The target is a PIN domain nuclease from Paenibacillus agaridevorans.

Target sequence: MANRYYADTNVILRILTGDDEAQIQTLVTLFEREAIRLVVTSTVVTELCWILTKYYKFKQEDAGNALLALMEYSDVEFEEEGIIQKSLQEFKRSSLDFVDCYLSAKAIYSRLPVLTWDNDFRKLEAEFYKPEELL

Starting minibinder: MLSREERRELAREILAVIREGKREGWSPEEIAEALERRFGISFRKAALILFVSPPGESPEERAEVYQEILEALRRWRERRRQ

Here is the predicted structure of the unmutated complex.
């Protein structure tokens, strides 16, 4: 019976990048003993997408695939799982910021349109309007 | 507890078993049995090792590994729900 912990971004980064051996071995031991389950928030996913692509130089497709694979792993759970999964699928297939992919997915799940001046929303599925269109 | 080098070698062997299973049309259960028989590890531990030590010297090679991990995990998750 594993205790649940919110994971900060660095904990997930150790798992996905492997760049600190001592920390990795500690996490592996805890997972093997079934001592922990990690809970990942949407804000941590946002930060992970940015760090993986900008600092670790993952292509956007690669960062998306890594996080989607992690969502299928039983010892890690994500808040807003359906919204995050949809967001990551859009993120990996495009050059769009994760925040825009997330907003579009959340808008679809909530049945609300997005109000935006950003033309990038033409590339996303949510209904959207420029404020001027509402005059 | 495996050293870094032992874990990296095991990751390559795990990936080879997953790839063999794909070529041979194995079910998720057959892949899990092969991992248990050959390495003494569960599918869950195999996935974790691949996450922390993905084989590949280039970003493109590692991206392919993540795609293969995702596919394998999805098949495994679908079977465990039944």
């Amino acid at each position: 019976m594993a205790n649940r912990y919110y994971a900060d971004t660095n904990v997930i980064l150790r798992i996905l990048t492997g760049d600190d051996e001592a920390q990795i071995q500690t996490l592996v031991t805890l997972f093997e003993r079934e001592a922990i389950r990690l809970v990942v928030t949407s804000t941590v996913v946002t930060e992970l997408c940015w760090i993986l692509t900008k600092y670790y130089k993952f292509k956007q497709e690669d960062a998306g695939n890594a996080l989607l694979a992690l969502m299928e792993y039983s010892d890690v759970e994500f808040e807003e799982e359906g919204i995050i999964q949809k967001s990551l699928q859009e993120f990996k297939r495009s050059s769009l910021d994760f925040v825009d992919c997330y907003l579009s997915a959340k808008a679809i799940y909530s049945r609300l349109p997005v109000l935006t001046w950003d033309n990038d929303f033409r590339k996303l599925e949510a209904e959207f309007y420029k404020p001027e269109e509402l005059l | 507890m495996l050293s870094r080098e032992e874990r990296r070698e095991l990751a390559r062997e795990i990936l080879a078993v997953i790839r063999e299973g794909k070529r041979e049309g194995w079910s998720p259960e057959e892949i899990a049995e092969a991992l248990e028989r050959r390495f003494g590890i569960s599918f869950r531990k195999a996935a974790l090792i691949l996450f922390v030590s993905p084989p590949g010297e280039s970003p493109e090679e590692r991206a392919e590994v993540y795609q293969e991990i995702l596919e394998a995990l999805r098949r495994w998750r679908e079977r465990r729900r039944q």

All structures and outcomes described here are computed predictions, and none has been measured in an experiment.

## Mutant 1

What does R77K, in the binder's fourth helix, do to the starting design?

It is predicted to be neutral, so the starting design stays. Lysine keeps the positive charge, and neither version settles into a reliable position on the target.

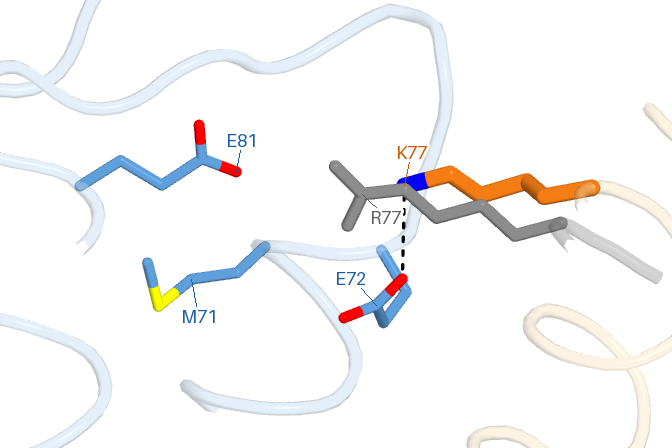
R77K, with the old side chain in gray, the new one in orange and target M71, E72 and E81 in blue. The close-ups each come from a single predicted structure, whose polar contacts are dashed; the description keeps to bonds found in a majority of the models.

## Mutant 2

How does the binder fare with L2I in its opening loop and R44H in helix 3?

It scores below the starting design. Isoleucine branches closer to the backbone than leucine, and histidine gives up arginine's reach and most of its charge, but their effects cannot be separated.

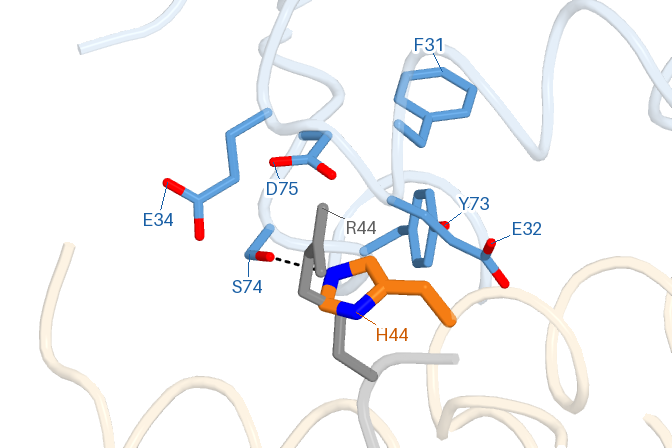
R44H beside target F31, E32, E34, Y73 and D75.

## Mutant 3

What if the binder's loop takes L2N while helix 4 takes I69K?

The predicted effect is negative. Both swaps replace hydrophobic side chains with polar ones, which might cost packing, though there is no dependable bound structure to check.

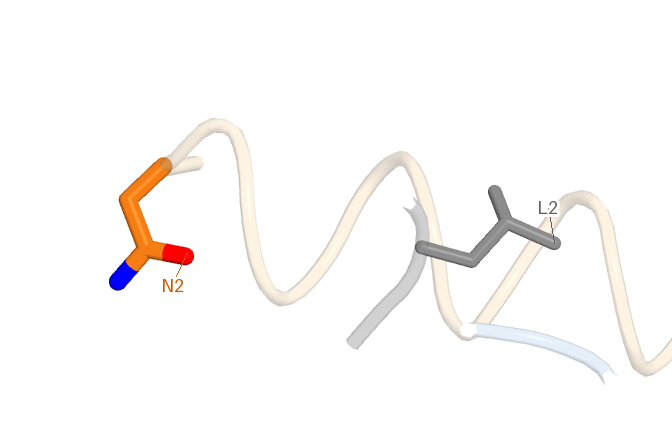
L2N, with the old binder overlaid on the new pose and no target residue near enough to draw.

## Mutant 4

Does P59E, near the start of binder helix 4, make a difference?

It scores about level with the starting design and is not kept. A rigid ring gives way to a flexible acid, and the binder's placement remains uncertain.

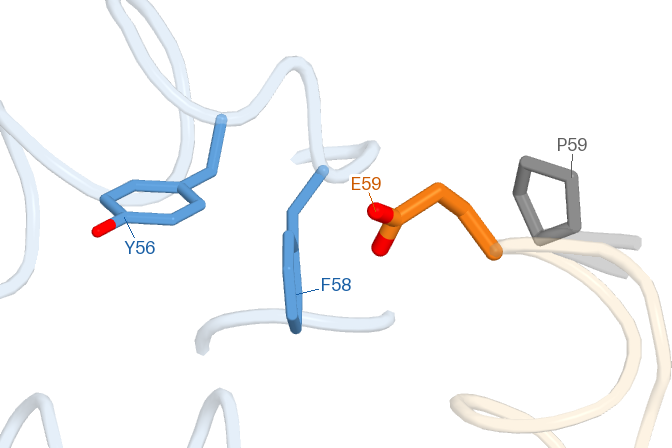
P59E near target Y56 and F58.

## Mutant 5

How does the binder respond to R7K in helix 1?

The swap is predicted to be deleterious. Lysine preserves the charge but offers fewer hydrogen-bond donors than arginine. No trustworthy contacts show whether that matters here.

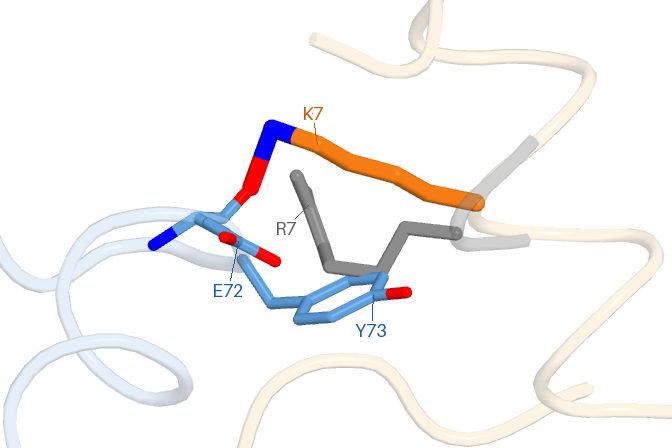
R7K with target E72 and Y73, the old binder superimposed on the new pose.

## Mutant 6

What comes of pairing L48R in binder helix 3 with Y66F in helix 4?

This mutant is predicted to bind more weakly than the starting design. One swap puts a charge in place of a hydrophobic side chain, and the other removes a ring's hydroxyl. Either could be responsible.

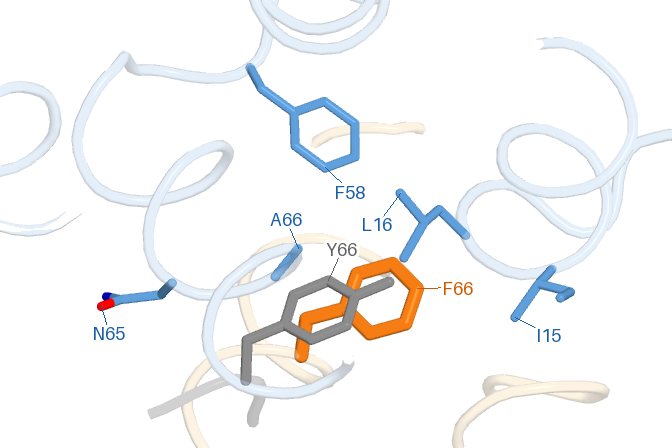
Y66F among target I15, L16, F58, N65 and A66.

## Mutant 7

What happens when A63L enlarges a side chain in binder helix 4?

The mutant scores below the starting design. The position may have little room for bulk, though the uncertain docking leaves that a guess.

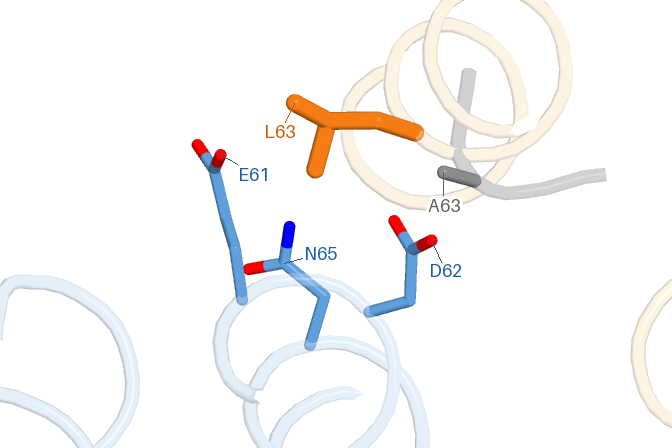
A63L near target E61, D62 and N65.

## Mutant 8

How do S3T in the binder's opening loop and Y66T in helix 4 fare together?

Their predicted effect is negative. Position 3 gains a methyl group, while position 66 trades its aromatic ring for a short, branched side chain less suited to helices. Neither change is isolated.

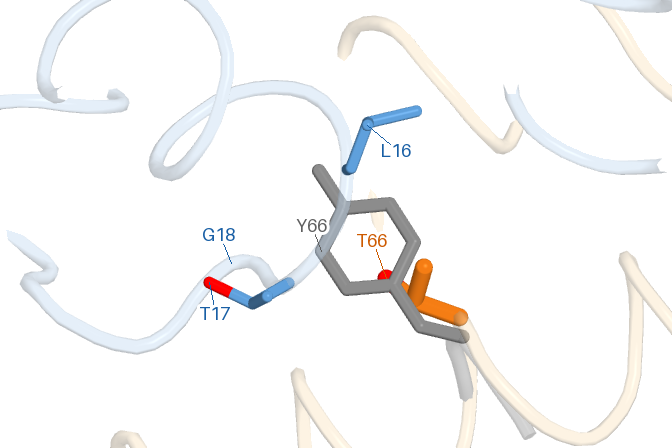
Y66T with target L16, T17 and G18, the old binder overlaid on the new pose.

## Mutant 9

What does R44Y do in binder helix 3?

It is predicted to be deleterious, leaving the starting design in place. Like histidine in mutant 2, tyrosine puts a ring where a long, positive side chain was. The charge may matter, but no reliable contacts confirm it.

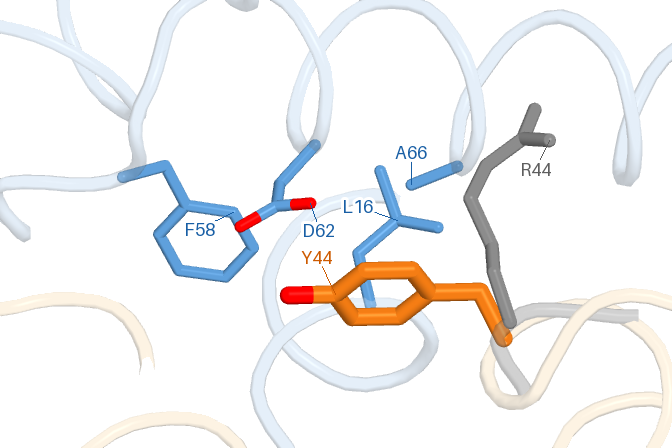
R44Y with target L16, F58, D62 and A66, the old binder superimposed on the new pose.

## Mutant 10

What follows from combining A63G and R77H in binder helix 4?

The predicted effect is positive, and both swaps enter the best design so far. The binder now has a well-defined position on the target. Its H77 rests against target E72 and hydrogen-bonds to that residue's backbone, while its G63 just grazes target D62. Less bulk at 63 may let the helix settle, which would fit the A63L result, but neither swap can be credited alone.

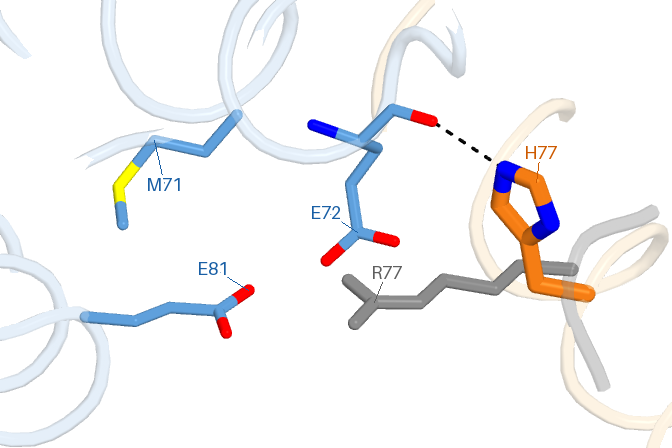
R77H beside target M71, E72 and E81.

## Mutant 11

How does this new design take the charge reversal E60K in helix 4?

It scores below the best design so far. Either side chain only brushes target K59 and D62, and binder K45 even gains contact with target E32, so the contacts do not explain the drop. A positive charge may be less welcome near target K59 or at the start of a helix.

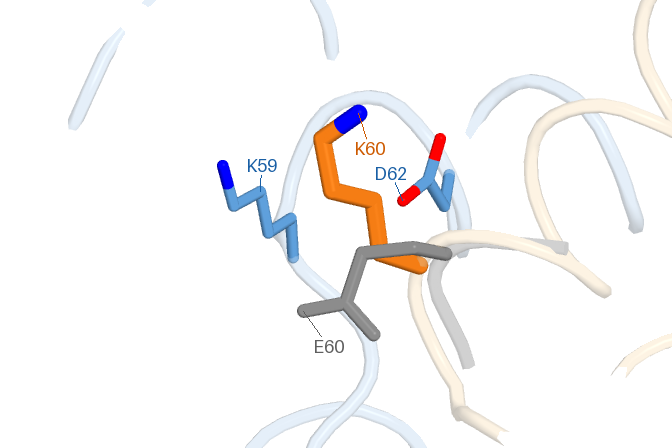
E60K near target K59 and D62.

## Mutant 12

What is the effect of R44K in binder helix 3?

It is predicted to be beneficial and is carried forward. Arginine hydrogen-bonds to the backbone of target F31 and forms a salt bridge with target D75. Lysine loses the hydrogen bond, keeps the bridge and lies against target Y73. Unlike the histidine and tyrosine tried earlier, it retains a full positive charge, which probably suits the nearby aspartate.

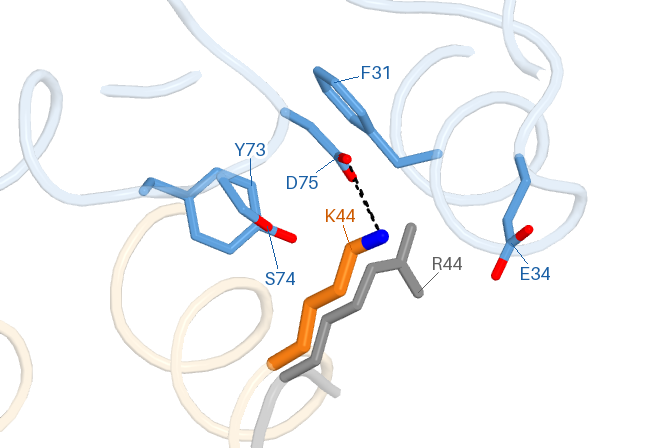
R44K among target F31, E34, Y73 and D75.

## Mutant 13

What does H77K do in binder helix 4?

The mutant is predicted to bind more tightly and becomes the best design so far. A salt bridge to target E72 replaces histidine's packing and hydrogen bond there. The charge pair seems to outweigh these losses, along with the lost contact between binder L48 and target Y73. Lysine here is neutral in mutant 1, but there it replaces another positive residue in a binder with no settled position.

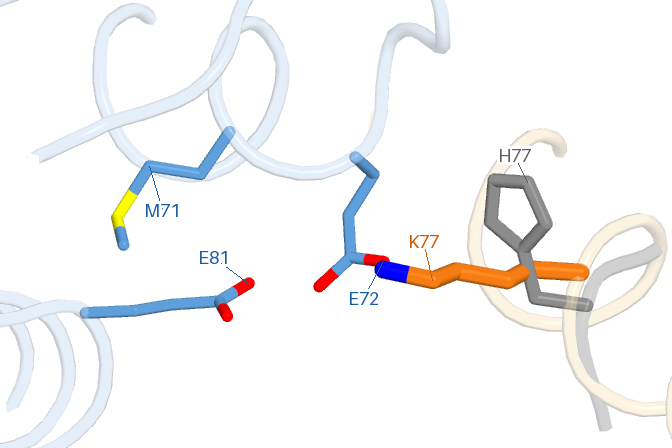
H77K beside target M71, E72 and E81.

## Mutant 14

How does R7K in binder helix 1 fare on this background?

It scores far below the best design so far. Both side chains form a salt bridge with target E21, but other contacts shift. The backbones of binder L2 and K44 lose hydrogen bonds to target Q25 and Y73, respectively, and binder V52 leaves target I15, although binder L48 regains target Y73. Arginine's longer reach may hold the binder in register, consistent with mutant 5.

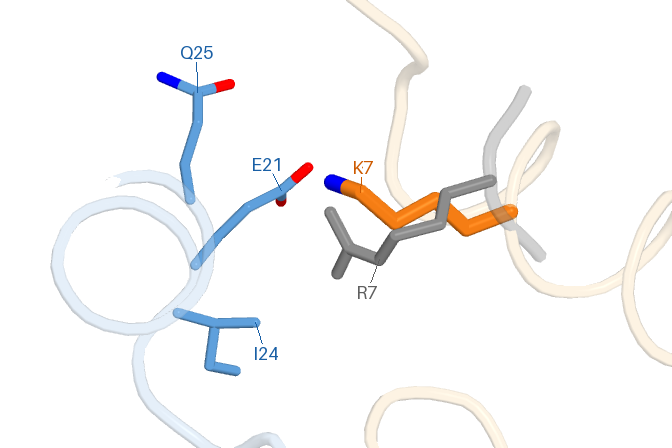
R7K near target E21, I24 and Q25.

## Mutant 15

What about S3T in the binder's opening loop together with P59S in helix 4?

The pair is predicted to be deleterious. Binder position 3 skims target Q25 either way. At 59, proline's faint contact with target D62 gives way to serine resting on target F58, while the backbone of binder K44 loses its hydrogen bond to target Y73. That loss may contribute, but it cannot be traced to one swap.

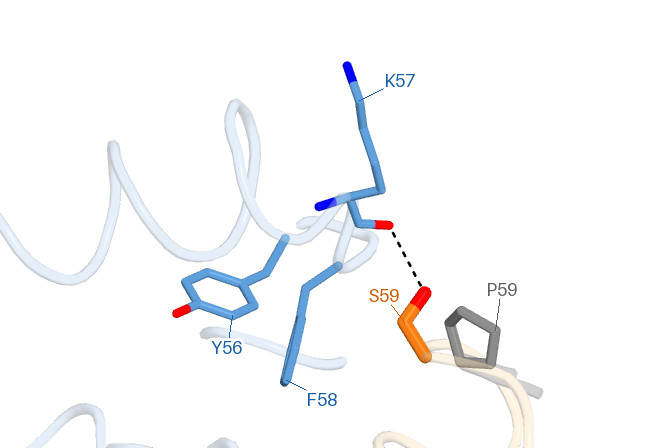
P59S beside target Y56, K57 and F58.

## Mutant 16

Does R4K in binder helix 1 change the prediction?

It is predicted to be neutral and is not kept. Both side chains lean on target E21 without a salt bridge, a role that either long side chain can apparently fill.

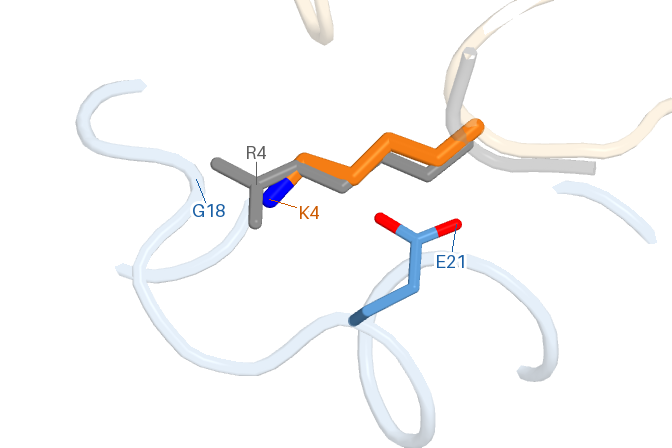
R4K near target G18 and E21.

## Mutant 17

What happens with F51Y in binder helix 3 and Y66L in helix 4?

The predicted effect is strongly negative, and the binder can no longer be placed reliably. Before the swaps, binder F51 nestles against target A69, L70 and Y73. Binder Y66 lies on target N65 and A66 and hydrogen-bonds to the backbone of target L16. Tyrosine at 51 may push a hydroxyl into a hydrophobic patch, while leucine at 66 has neither ring nor hydroxyl. Either change, or both, could unseat the binder.

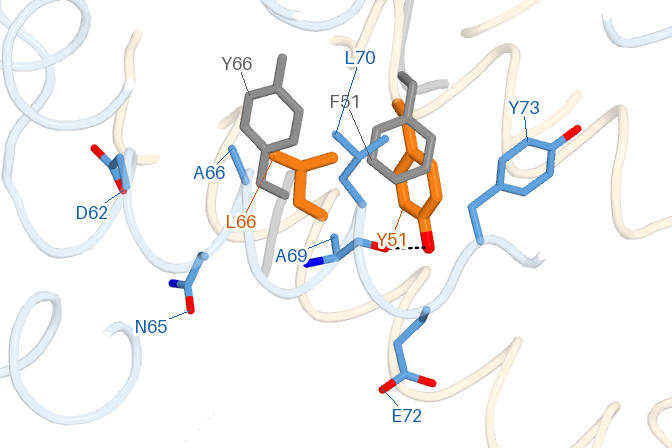
F51Y and Y66L with target N65, A66, A69, L70 and Y73.

## Mutant 18

How does the binder fare with K44R in helix 3 and I69L in helix 4?

It scores above the best design so far, and both swaps are kept. Binder R44 retains lysine's salt bridge to target D75 and its packing and backbone hydrogen bond with target Y73. It also reaches target E34 and hydrogen-bonds to the backbone of target F31.

Binder L69 touches target A69 more lightly than isoleucine does, but binder L73 now meets that alanine, and binder F51 gains target I15 and L16. Since mutant 12 favors lysine at 44, the gain may come from repacking around L69 or from the combination.

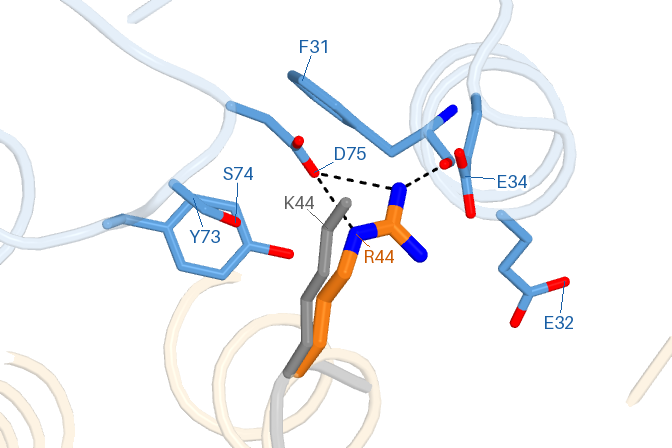
K44R among target F31, E32, E34, Y73 and D75.

## What this target wants

Mutant 18 is the best design overall. It differs from the start by A63G, I69L and R77K, scores far above it, and has a confidently predicted interface.

Final sequence: MLSREERRELAREILAVIREGKREGWSPEEIAEALERRFGISFRKAALILFVSPPGESPEERGEVYQELLEALRRWKERRRQ

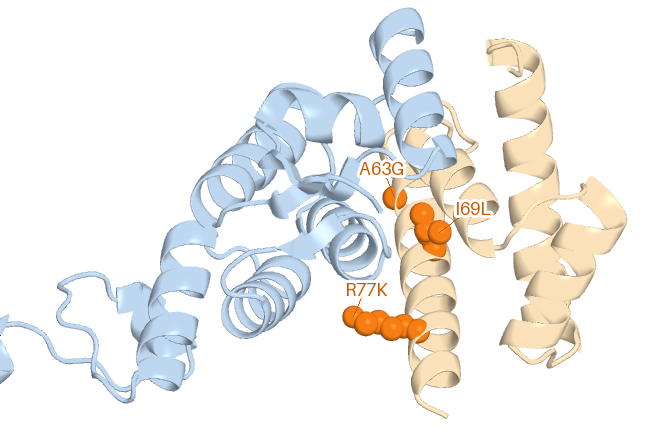
The final complex, with the target in pale blue, the binder in pale orange and the side chains that differ from the start as orange spheres.

The predictions favor a hydrophobic center built from binder helices 3 and 4. Binder L48, F51 and V52 cover target I15, L16, I24, V28 and F31, with the phenylalanine also reaching target A69, L70 and Y73. Binder A47, L70 and L73 extend this surface, and binder Y66 supplies both an aromatic ring and a hydrogen bond to the backbone of target L16.

Around that center, they favor long, positive side chains facing the target's acids. Binder R7 pairs with target E21, binder R44 with target D75, binder K45 with target E32, and binder R74 and K77 with target E72. Arginine is preferred at binder position 7 and lysine over histidine at 77. Arginine or lysine serves at 4, while the choice between them at 44 may depend on the rest of the design. Glycine at 63 and leucine at 69 accompany gains, though neither is tested alone.

The predictions argue against rings at binder position 44, leucine at 63 and lysine at 60. The steepest predicted losses come from shortening binder R7 to lysine and from replacing binder F51 and Y66 together.